Q: What chemical problem does this site on TyeA, from Yersinia pestis, pose for an antibody Fv?

The target is: MAYDLSEFMGDIVALVDKRWAGIHDIEHLANAFSLPTPEIKVRFYQDLKRMFRLFPLGVFSDEEQRQNLLQMCQNAIDMAIESEEEELSELD

The starting binder is: VH: QVQLVQSGAEVKKPGSSVKVSCKASGYTFSINLYSWVRQAPGQGLEYLGIIIPILDLTNYNEKFKGRVTITADKSTSTAYMELSSLRSEDTAVYYCARIEDDPSNPGLEVEVWGQGTMVTVSS VL: DVVMTQSPLSLPVTLGQPASISCRSSQSLLQDDGDTYLYWFQQRPGQSPRRLIYELSNRASGVPDRFSGSGSGTDFTLKISRVEAEDVGVYYCMQNVGDHWTFGQGTKLEIK

Folding the sequences together gives this model.
């Protein structure tokens, strides 16, 4: 598995600039990268959240936008974990 | 393991510019951040700015507004910090640091620091 | 700018004894995601800084468990349970809540 974020640099920058990001904005990135499993999506969303968490507030429009984006990343992580657990349960 | 090697010490005159390089070697991952911090002799750490090379996003300490420029070259895994209009109080050791995922443990990050570059500004 | 204030600025300690370093921020570092964006760095003599603690209380990779971080939204403490000779150096707190990172002025730990 590999993903090259440079193909979607504009989309990622747009998330940083959005006044409000919804969960679907985050999921759109994962879908655009054709990430095949919930496990890989969890890693992708965790990496994305980690990247945004390291940015100083000055990278974002304001404090509310920073927190909104981090929260939506966390929501995407949580949803992907739930999907991963569902898949593992079905295999048992 | 990633290592960061910075360019050598420099002696500069007031009013000139300096450009310090920071080259990463070893494993390169999908997301990384270069940060630049300086330390005047006998003083504490001071943030200059960051770059996220894949996004070409930067953030700067407002104290240095208009004087600091941070860039990166992804093809050579090298970040650069340029400080213009140098003053004697810019005499410091300049550090770069890089944070990236560990390919052996996805989801874990590794922080690595360069060795520092002494920049001396003297008339 | 978020101001980070450390105390003491100089900390002589007897080898094998505990050490405690305080840091205060001019505003809360507790964020809506439930994490506190407070970091501790160590700089040994003649070396580059290294991260010790991230997000209040988490030890970075390779940091001995004698180091621990704790605190509230504005008052933070780094503790070393038993100081060893290799712990000599300067310790900095840092915040990632404001427009850019800012550091405390540093605490120099020395063996007396």
């Amino acid at each position: 598995m590999a993903y090259d974020l440079s193909e979607f640099m504009g989309d990622i920058v747009a998330l940083v600039d959005k006044r409000w990001a919804g969960i679907h904005d985050i999921e759109h990135l994962a879908n655009a990268f054709s990430l095949p499993t919930p496990e890989i999506k969890v890693r992708f969303y965790q990496d994305l959240k980690r990247m945004f968490r390291l940015f100083p507030l000055g990278v974002f429009s304001d404090e509310e936008q920073r927190q909104n984006l981090l929260q939506m990343c966390q929501n995407a992580i949580d949803m992907a974990i739930e999907s991963e657990e569902e898949e593992l349960s079905e295999l048992d | 393991q990633v290592q960061l090697v910075q360019s050598g010490a420099e002696v500069k005159k007031p009013g000139s510019s300096v450009k310090v390089s920071c080259k990463a070697s070893g494993y390169t991952f999908s997301i990384n951040l270069y940060s630049w911090v300086r330390q005047a002799p006998g003083q504490g750490l001071e943030y200059l700015g960051i770059i996220i090379p894949i996004l070409d996003l930067t953030n700067y300490n407002e104290k240095f507004k208009g004087r600091v420029t941070i860039t990166a070259d992804k093809s050579t895994s090298t970040a650069y910090m340029e400080l213009s209009s140098l003053r004697s109080e810019d005499t410091a050791v300049y550090y770069c640091a890089r944070i990236e995922d560990d390919p052996s443990n996805p989801g874990l990050e590794v922080e690595v620091w360069g060795q520092g570059t002494m920049v001396t500004v003297s008339s | 700018d978020v101001v980070m204030t450390q105390s003491p600025l100089s900390l002589p300690v007897t080898l094998g004894q505990p050490a405690s370093i305080s840091c205060r921020s001019s505003q809360s570092l507790l964020q809506d995601d439930g994490d506190t964006y407070l970091y501790w760095f160590q700089q040994r003599p003649g070396q580059s800084p290294r991260r010790l603690i991230y997000e209040l209380s988490n030890r970075a990779s390779g940091v001995p468990d004698r180091f621990s971080g704790s605190g509230s939204g504005t008052d933070f403490t780094l503790k070393i349970s038993r100081v060893e000779a290799e712990d000599v150096g300067v310790y900095y707190c840092m915040q990632n809540v404001g427009d850019h990172w800012t550091f405390g002025q540093g605490t120099k730990l020395e063996i007396k």

A: The site is largely helical and mixes nonpolar side chains with charged ones, so a binder must cover oily surface without burying charges unpaired. The structures and binding effects here are a prediction model's presumably sensible estimates, not measurements. H: and L: mark the binder's heavy and light chains, unprefixed residues are the target's, and numbering is sequential along each chain.

Q: Can I change I to M at position H:31 without losing binding?

A: Yes, predicted binding holds steady. Both side chains rest against L5 and M51, so this CDR-H1 position seems to accept either nonpolar shape. The starting design remains the incumbent, meaning the best so far, on which each new design builds.

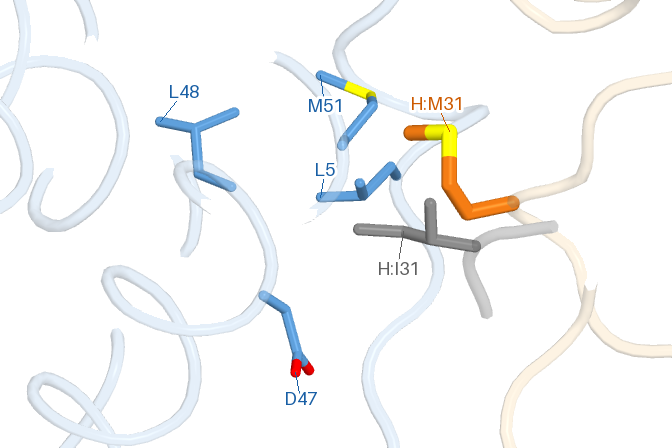
I to M at position H:31 beside L5, D47, L48 and M51, with the old side chain gray, the new one orange and target residues blue. These views use one predicted model apiece and draw its polar contacts as dashes; the text goes by what most predictions agree on, which may be fewer bonds.

Q: What is the expected effect of L to T at position H:57?

A: Essentially none, so the incumbent stays. In CDR-H2, leucine only grazes V16 and threonine only grazes V59, which suggests little is at stake in this pose.

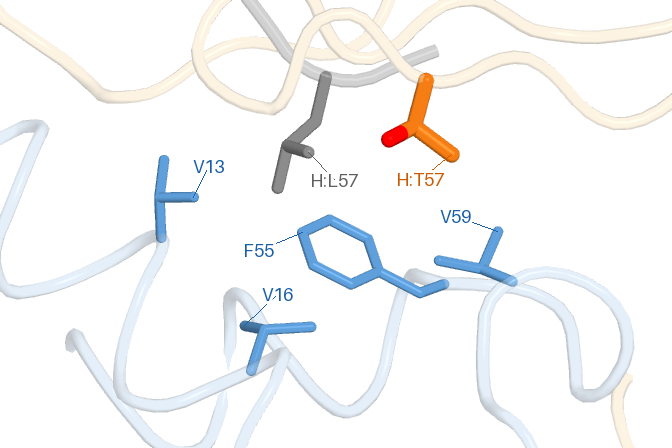
L to T at position H:57, with V13, V16, F55 and V59.

Q: Do I to W at position H:50, L to V at H:55 and W to F at L:101 together reduce affinity?

A: Yes, predicted affinity falls, and the changes are dropped. In the incumbent, H:I50 and L:W101 lie against P56, while H:L55 covers M9, I12 and V13. Resizing all three may spoil that fit, but the new pose is too uncertain to show how.

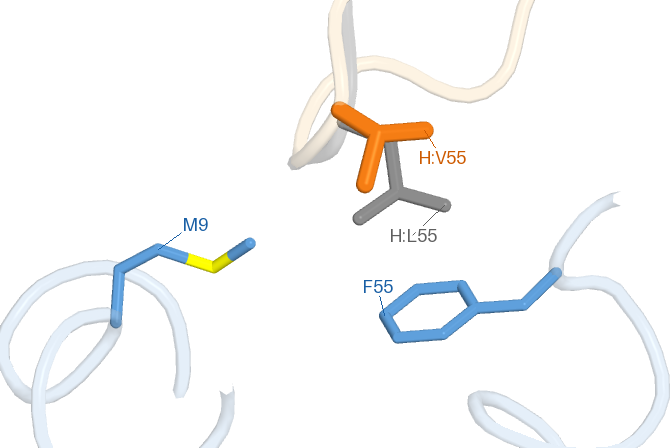
L to V at position H:55 near M9 and F55, with the old binder overlaid on the new pose.

Q: Where does a design with I to V at position H:99, G to Y at L:98 and D to M at L:99 land?

A: Below the incumbent in predicted binding. Originally H:I99 touches L54, while L:G98 and L:D99 in CDR-L3 form backbone hydrogen bonds with L57 and G58. Replacing glycine could distort that loop, though the new pose is unreliable and no single change can be blamed.

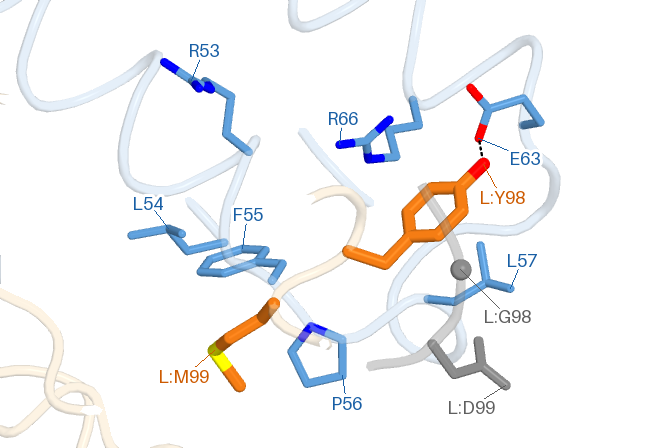
G to Y at position L:98 and D to M at L:99 near P56, L57 and R66, with the old binder overlaid on the new pose.

Q: Is the binder improved by P to F at position H:103?

A: It appears not; predicted binding is about the same, so proline stays. This CDR-H3 proline has no consistent target contact, and the phenylalanine cannot be placed with confidence, so contacts explain little.

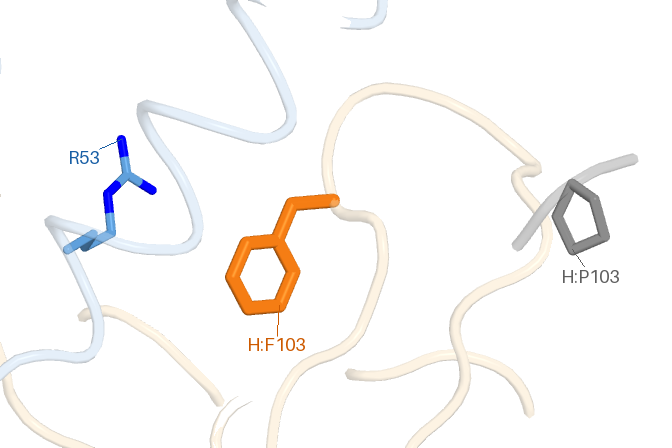
P to F at position H:103 with R53, the old binder overlaid on the new pose.

Q: Is the binder worse after E to L at position H:109?

A: No, it is predicted to bind better and becomes the incumbent. The CDR-H3 glutamate leans on R50 without forming a salt bridge, whereas leucine meets L54. The change plausibly adds hydrophobic contact and avoids the cost of stripping water from a carboxylate.

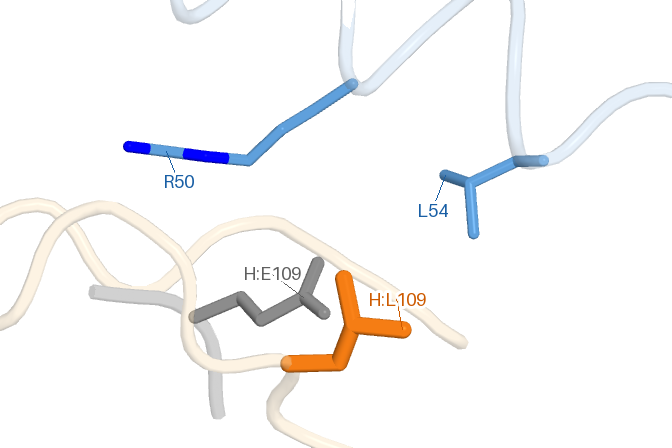
E to L at position H:109, with R50 and L54.

Q: Can I change I to L at position H:99 without losing binding?

A: Probably not; predicted binding likely drops, so isoleucine stays. Both isomers touch L54 from CDR-H3, but R53 loses its salt bridge with L:D33 and its contact with L:Y37. Different branching may nudge neighboring loops in a way that contacts gained elsewhere do not repay.

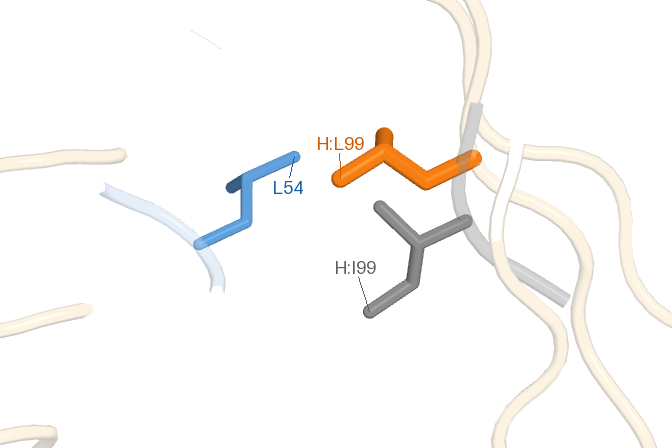
I to L at position H:99, with L54.

Q: What should I expect from G to Y at position H:107?

A: No appreciable effect on binding is expected, and glycine stays. It just brushes R50, while tyrosine lies against Q46, hydrogen bonds to it and makes a backbone hydrogen bond to R50. These polar contacts may merely replace bonds to water.

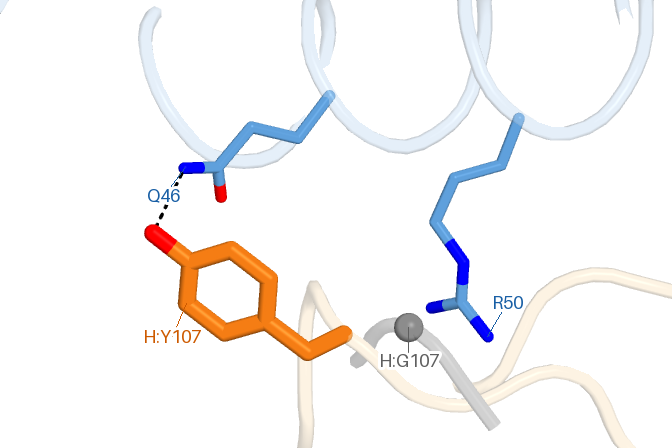
G to Y at position H:107, with Q46 and R50.

Q: Do L to T at position H:57, D to F at H:101 and P to F at H:103 together reduce affinity?

A: No, they raise predicted affinity greatly, giving a new incumbent. H:D101 pairs with R50 but sits near the like charge of D47; H:F101 instead covers R50, M51 and L54. H:F103 nestles among F8, F33, F44, D47, L48 and M51, and H:57 trades V16 for V59.

Relieving repulsion while burying nonpolar surface is a plausible explanation. The changes at H:57 and H:103 are each neutral in the starting design, which points toward H:F101, but no design isolates it.

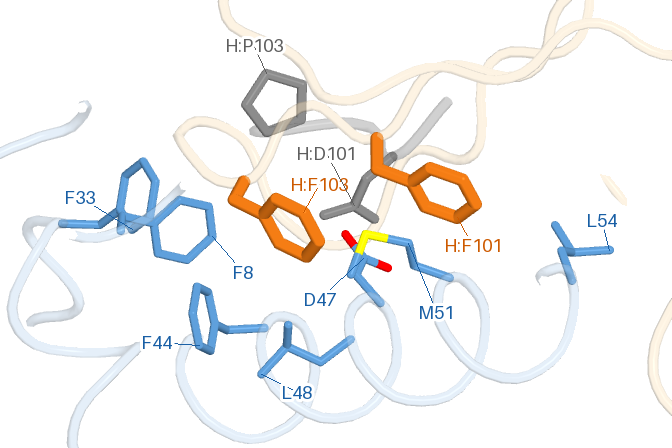
D to F at position H:101 and P to F at H:103 among F8, F33, F44, D47 and M51, with the old binder overlaid on the new pose.

Q: Where does F to L at position H:103 land relative to the incumbent?

A: On par in predicted binding, so phenylalanine stays. Leucine reaches the same target residues, suggesting that this hydrophobic patch does not need an aromatic ring from H:103.

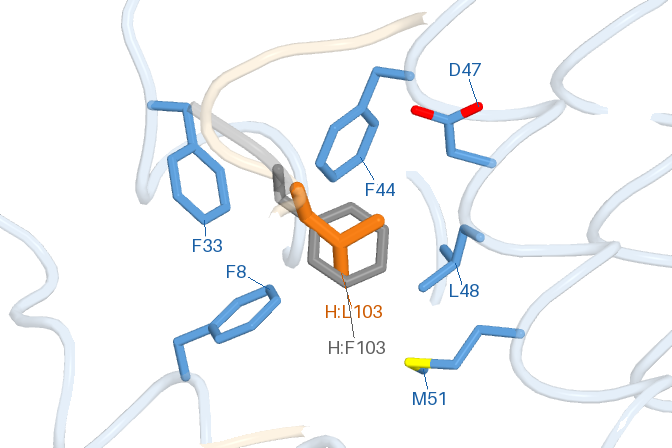
F to L at position H:103, with F8, F33, F44, D47, L48 and M51.

Q: Is the binder improved by I to L at position H:52, F to P at H:103 and N to I at L:58?

A: It appears so; predicted binding improves, and all three carry forward. H:L52 keeps F55 and exchanges V59 for P56. The restored proline still reaches F8, F33 and F44, giving up D47, L48 and M51, which H:F101 now contacts. In CDR-L2, L:N58 skims R50, while isoleucine has no stable partner. The heavy loops may fit better overall, but the credit cannot be divided.

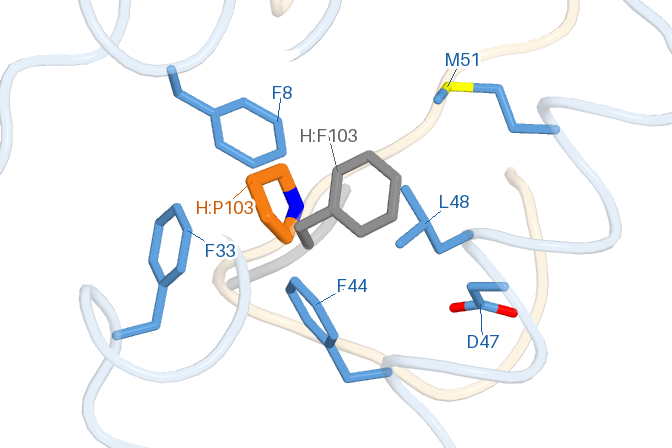
F to P at position H:103, with F8, F33, F44, D47, L48 and M51.

Q: Is the binder worse after L to N at position H:108?

A: No, it is predicted to bind about the same, and the incumbent stands. Leucine hydrogen bonds to D47 through its backbone, and asparagine makes only glancing contact there. The side chain seems to contribute little.

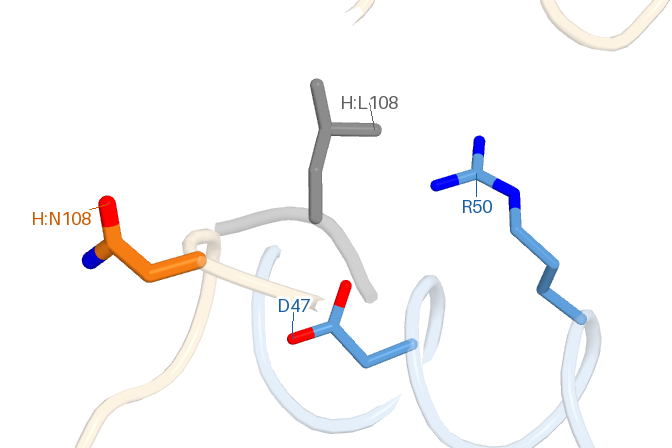
L to N at position H:108, with D47 and R50.

Q: Can I combine T to Y at position H:57, D to Y at L:33 and E to K at L:55 without losing binding?

A: No, predicted binding drops sharply, so none is kept. The incumbent's L:D33 and L:E55 form salt bridges with K49 and R50, respectively. Both bridges vanish and the pose shifts, putting L:Y33 against E63 and Q67, and L:K55 near the positive R53 and R66. H:Y57 retains threonine's contacts with P56, G58 and V59. Lost charge pairing is a likely cause, although the changes are not separated.

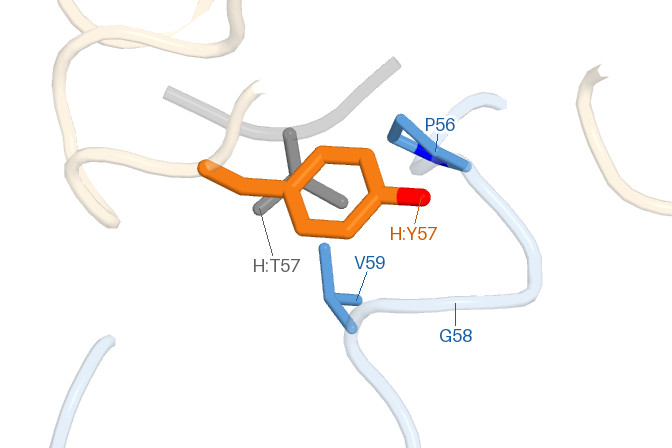
T to Y at position H:57, with P56, G58 and V59.

Q: What is the expected effect of Y to N at position L:37?

A: Binding is expected to stay level, so tyrosine remains. Both CDR-L1 side chains press against R53, and asparagine adds a hydrogen bond to it, perhaps offsetting the lost ring and the lost backbone bond from L:N96 to R53.

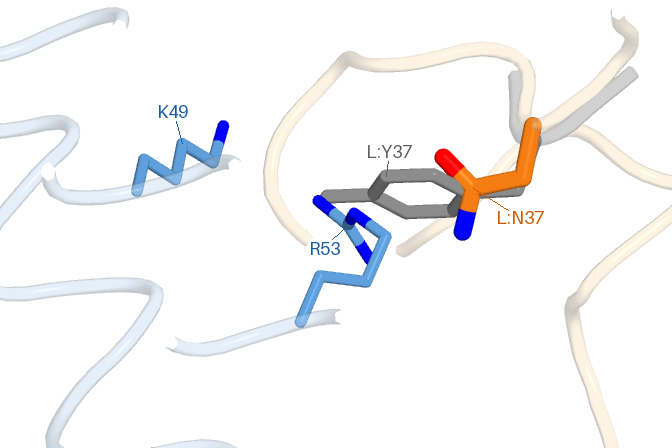
Y to N at position L:37, with K49 and R53.

Q: Does L to E at position H:108 reduce affinity?

A: No, modelled affinity is much the same, and leucine stays. The backbone bond to D47 gives way to faint contact with D47 and R50. Since leucine, asparagine and glutamate fare alike, this side chain probably lies at the margin of the interface.

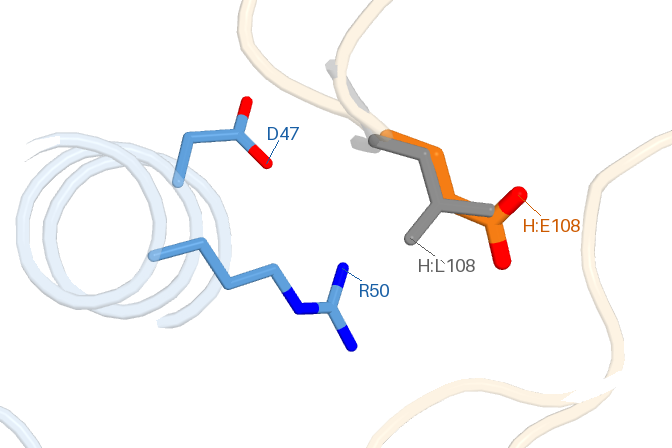
L to E at position H:108, with D47 and R50.

Q: Which design is best overall?

A: The one carrying H:L52, H:T57, H:F101, H:L109 and L:I58. It is predicted to bind far better than the start, with a confidently modelled interface.

Its sequence is: VH: QVQLVQSGAEVKKPGSSVKVSCKASGYTFSINLYSWVRQAPGQGLEYLGIILPILDTTNYNEKFKGRVTITADKSTSTAYMELSSLRSEDTAVYYCARIEFDPSNPGLLVEVWGQGTMVTVSS VL: DVVMTQSPLSLPVTLGQPASISCRSSQSLLQDDGDTYLYWFQQRPGQSPRRLIYELSIRASGVPDRFSGSGSGTDFTLKISRVEAEDVGVYYCMQNVGDHWTFGQGTKLEIK

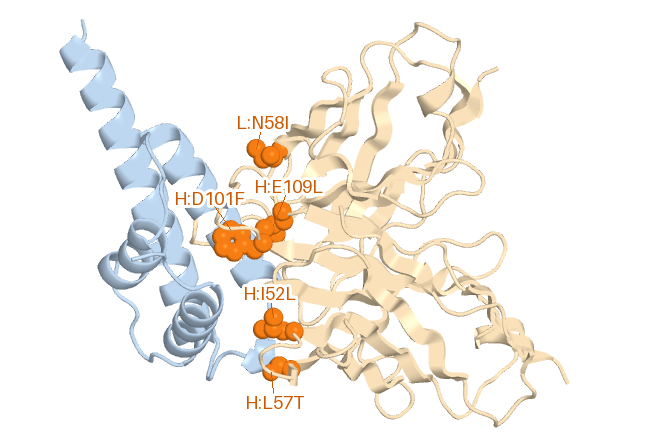
The final complex, with the target pale blue, the binder pale orange and side chains that differ from the start as orange spheres.

Q: What does this target want from a binder?

A: The predictions favor a nonpolar CDR-H3 core: H:F101 against F8, F44, L48 and M51, H:L109 along R50 and M51, and isoleucine at H:99 against L54. H:103 reaches F8, F33 and F44 without needing to be aromatic. Aliphatic residues at H:31, H:33, H:52, H:54 and H:55 extend the cover over M9, V13 and F55.

On the light chain they favor acids, with L:D33 and L:D35 facing K49 and L:E55 facing R50. H:107, H:108 and L:37 tolerate the replacements tried. The predictions argue against acids at H:109 and probably H:101, and against combinations that remove the light chain's salt bridges, put bulk at L:98 or resize H:50, H:55 and L:101 together.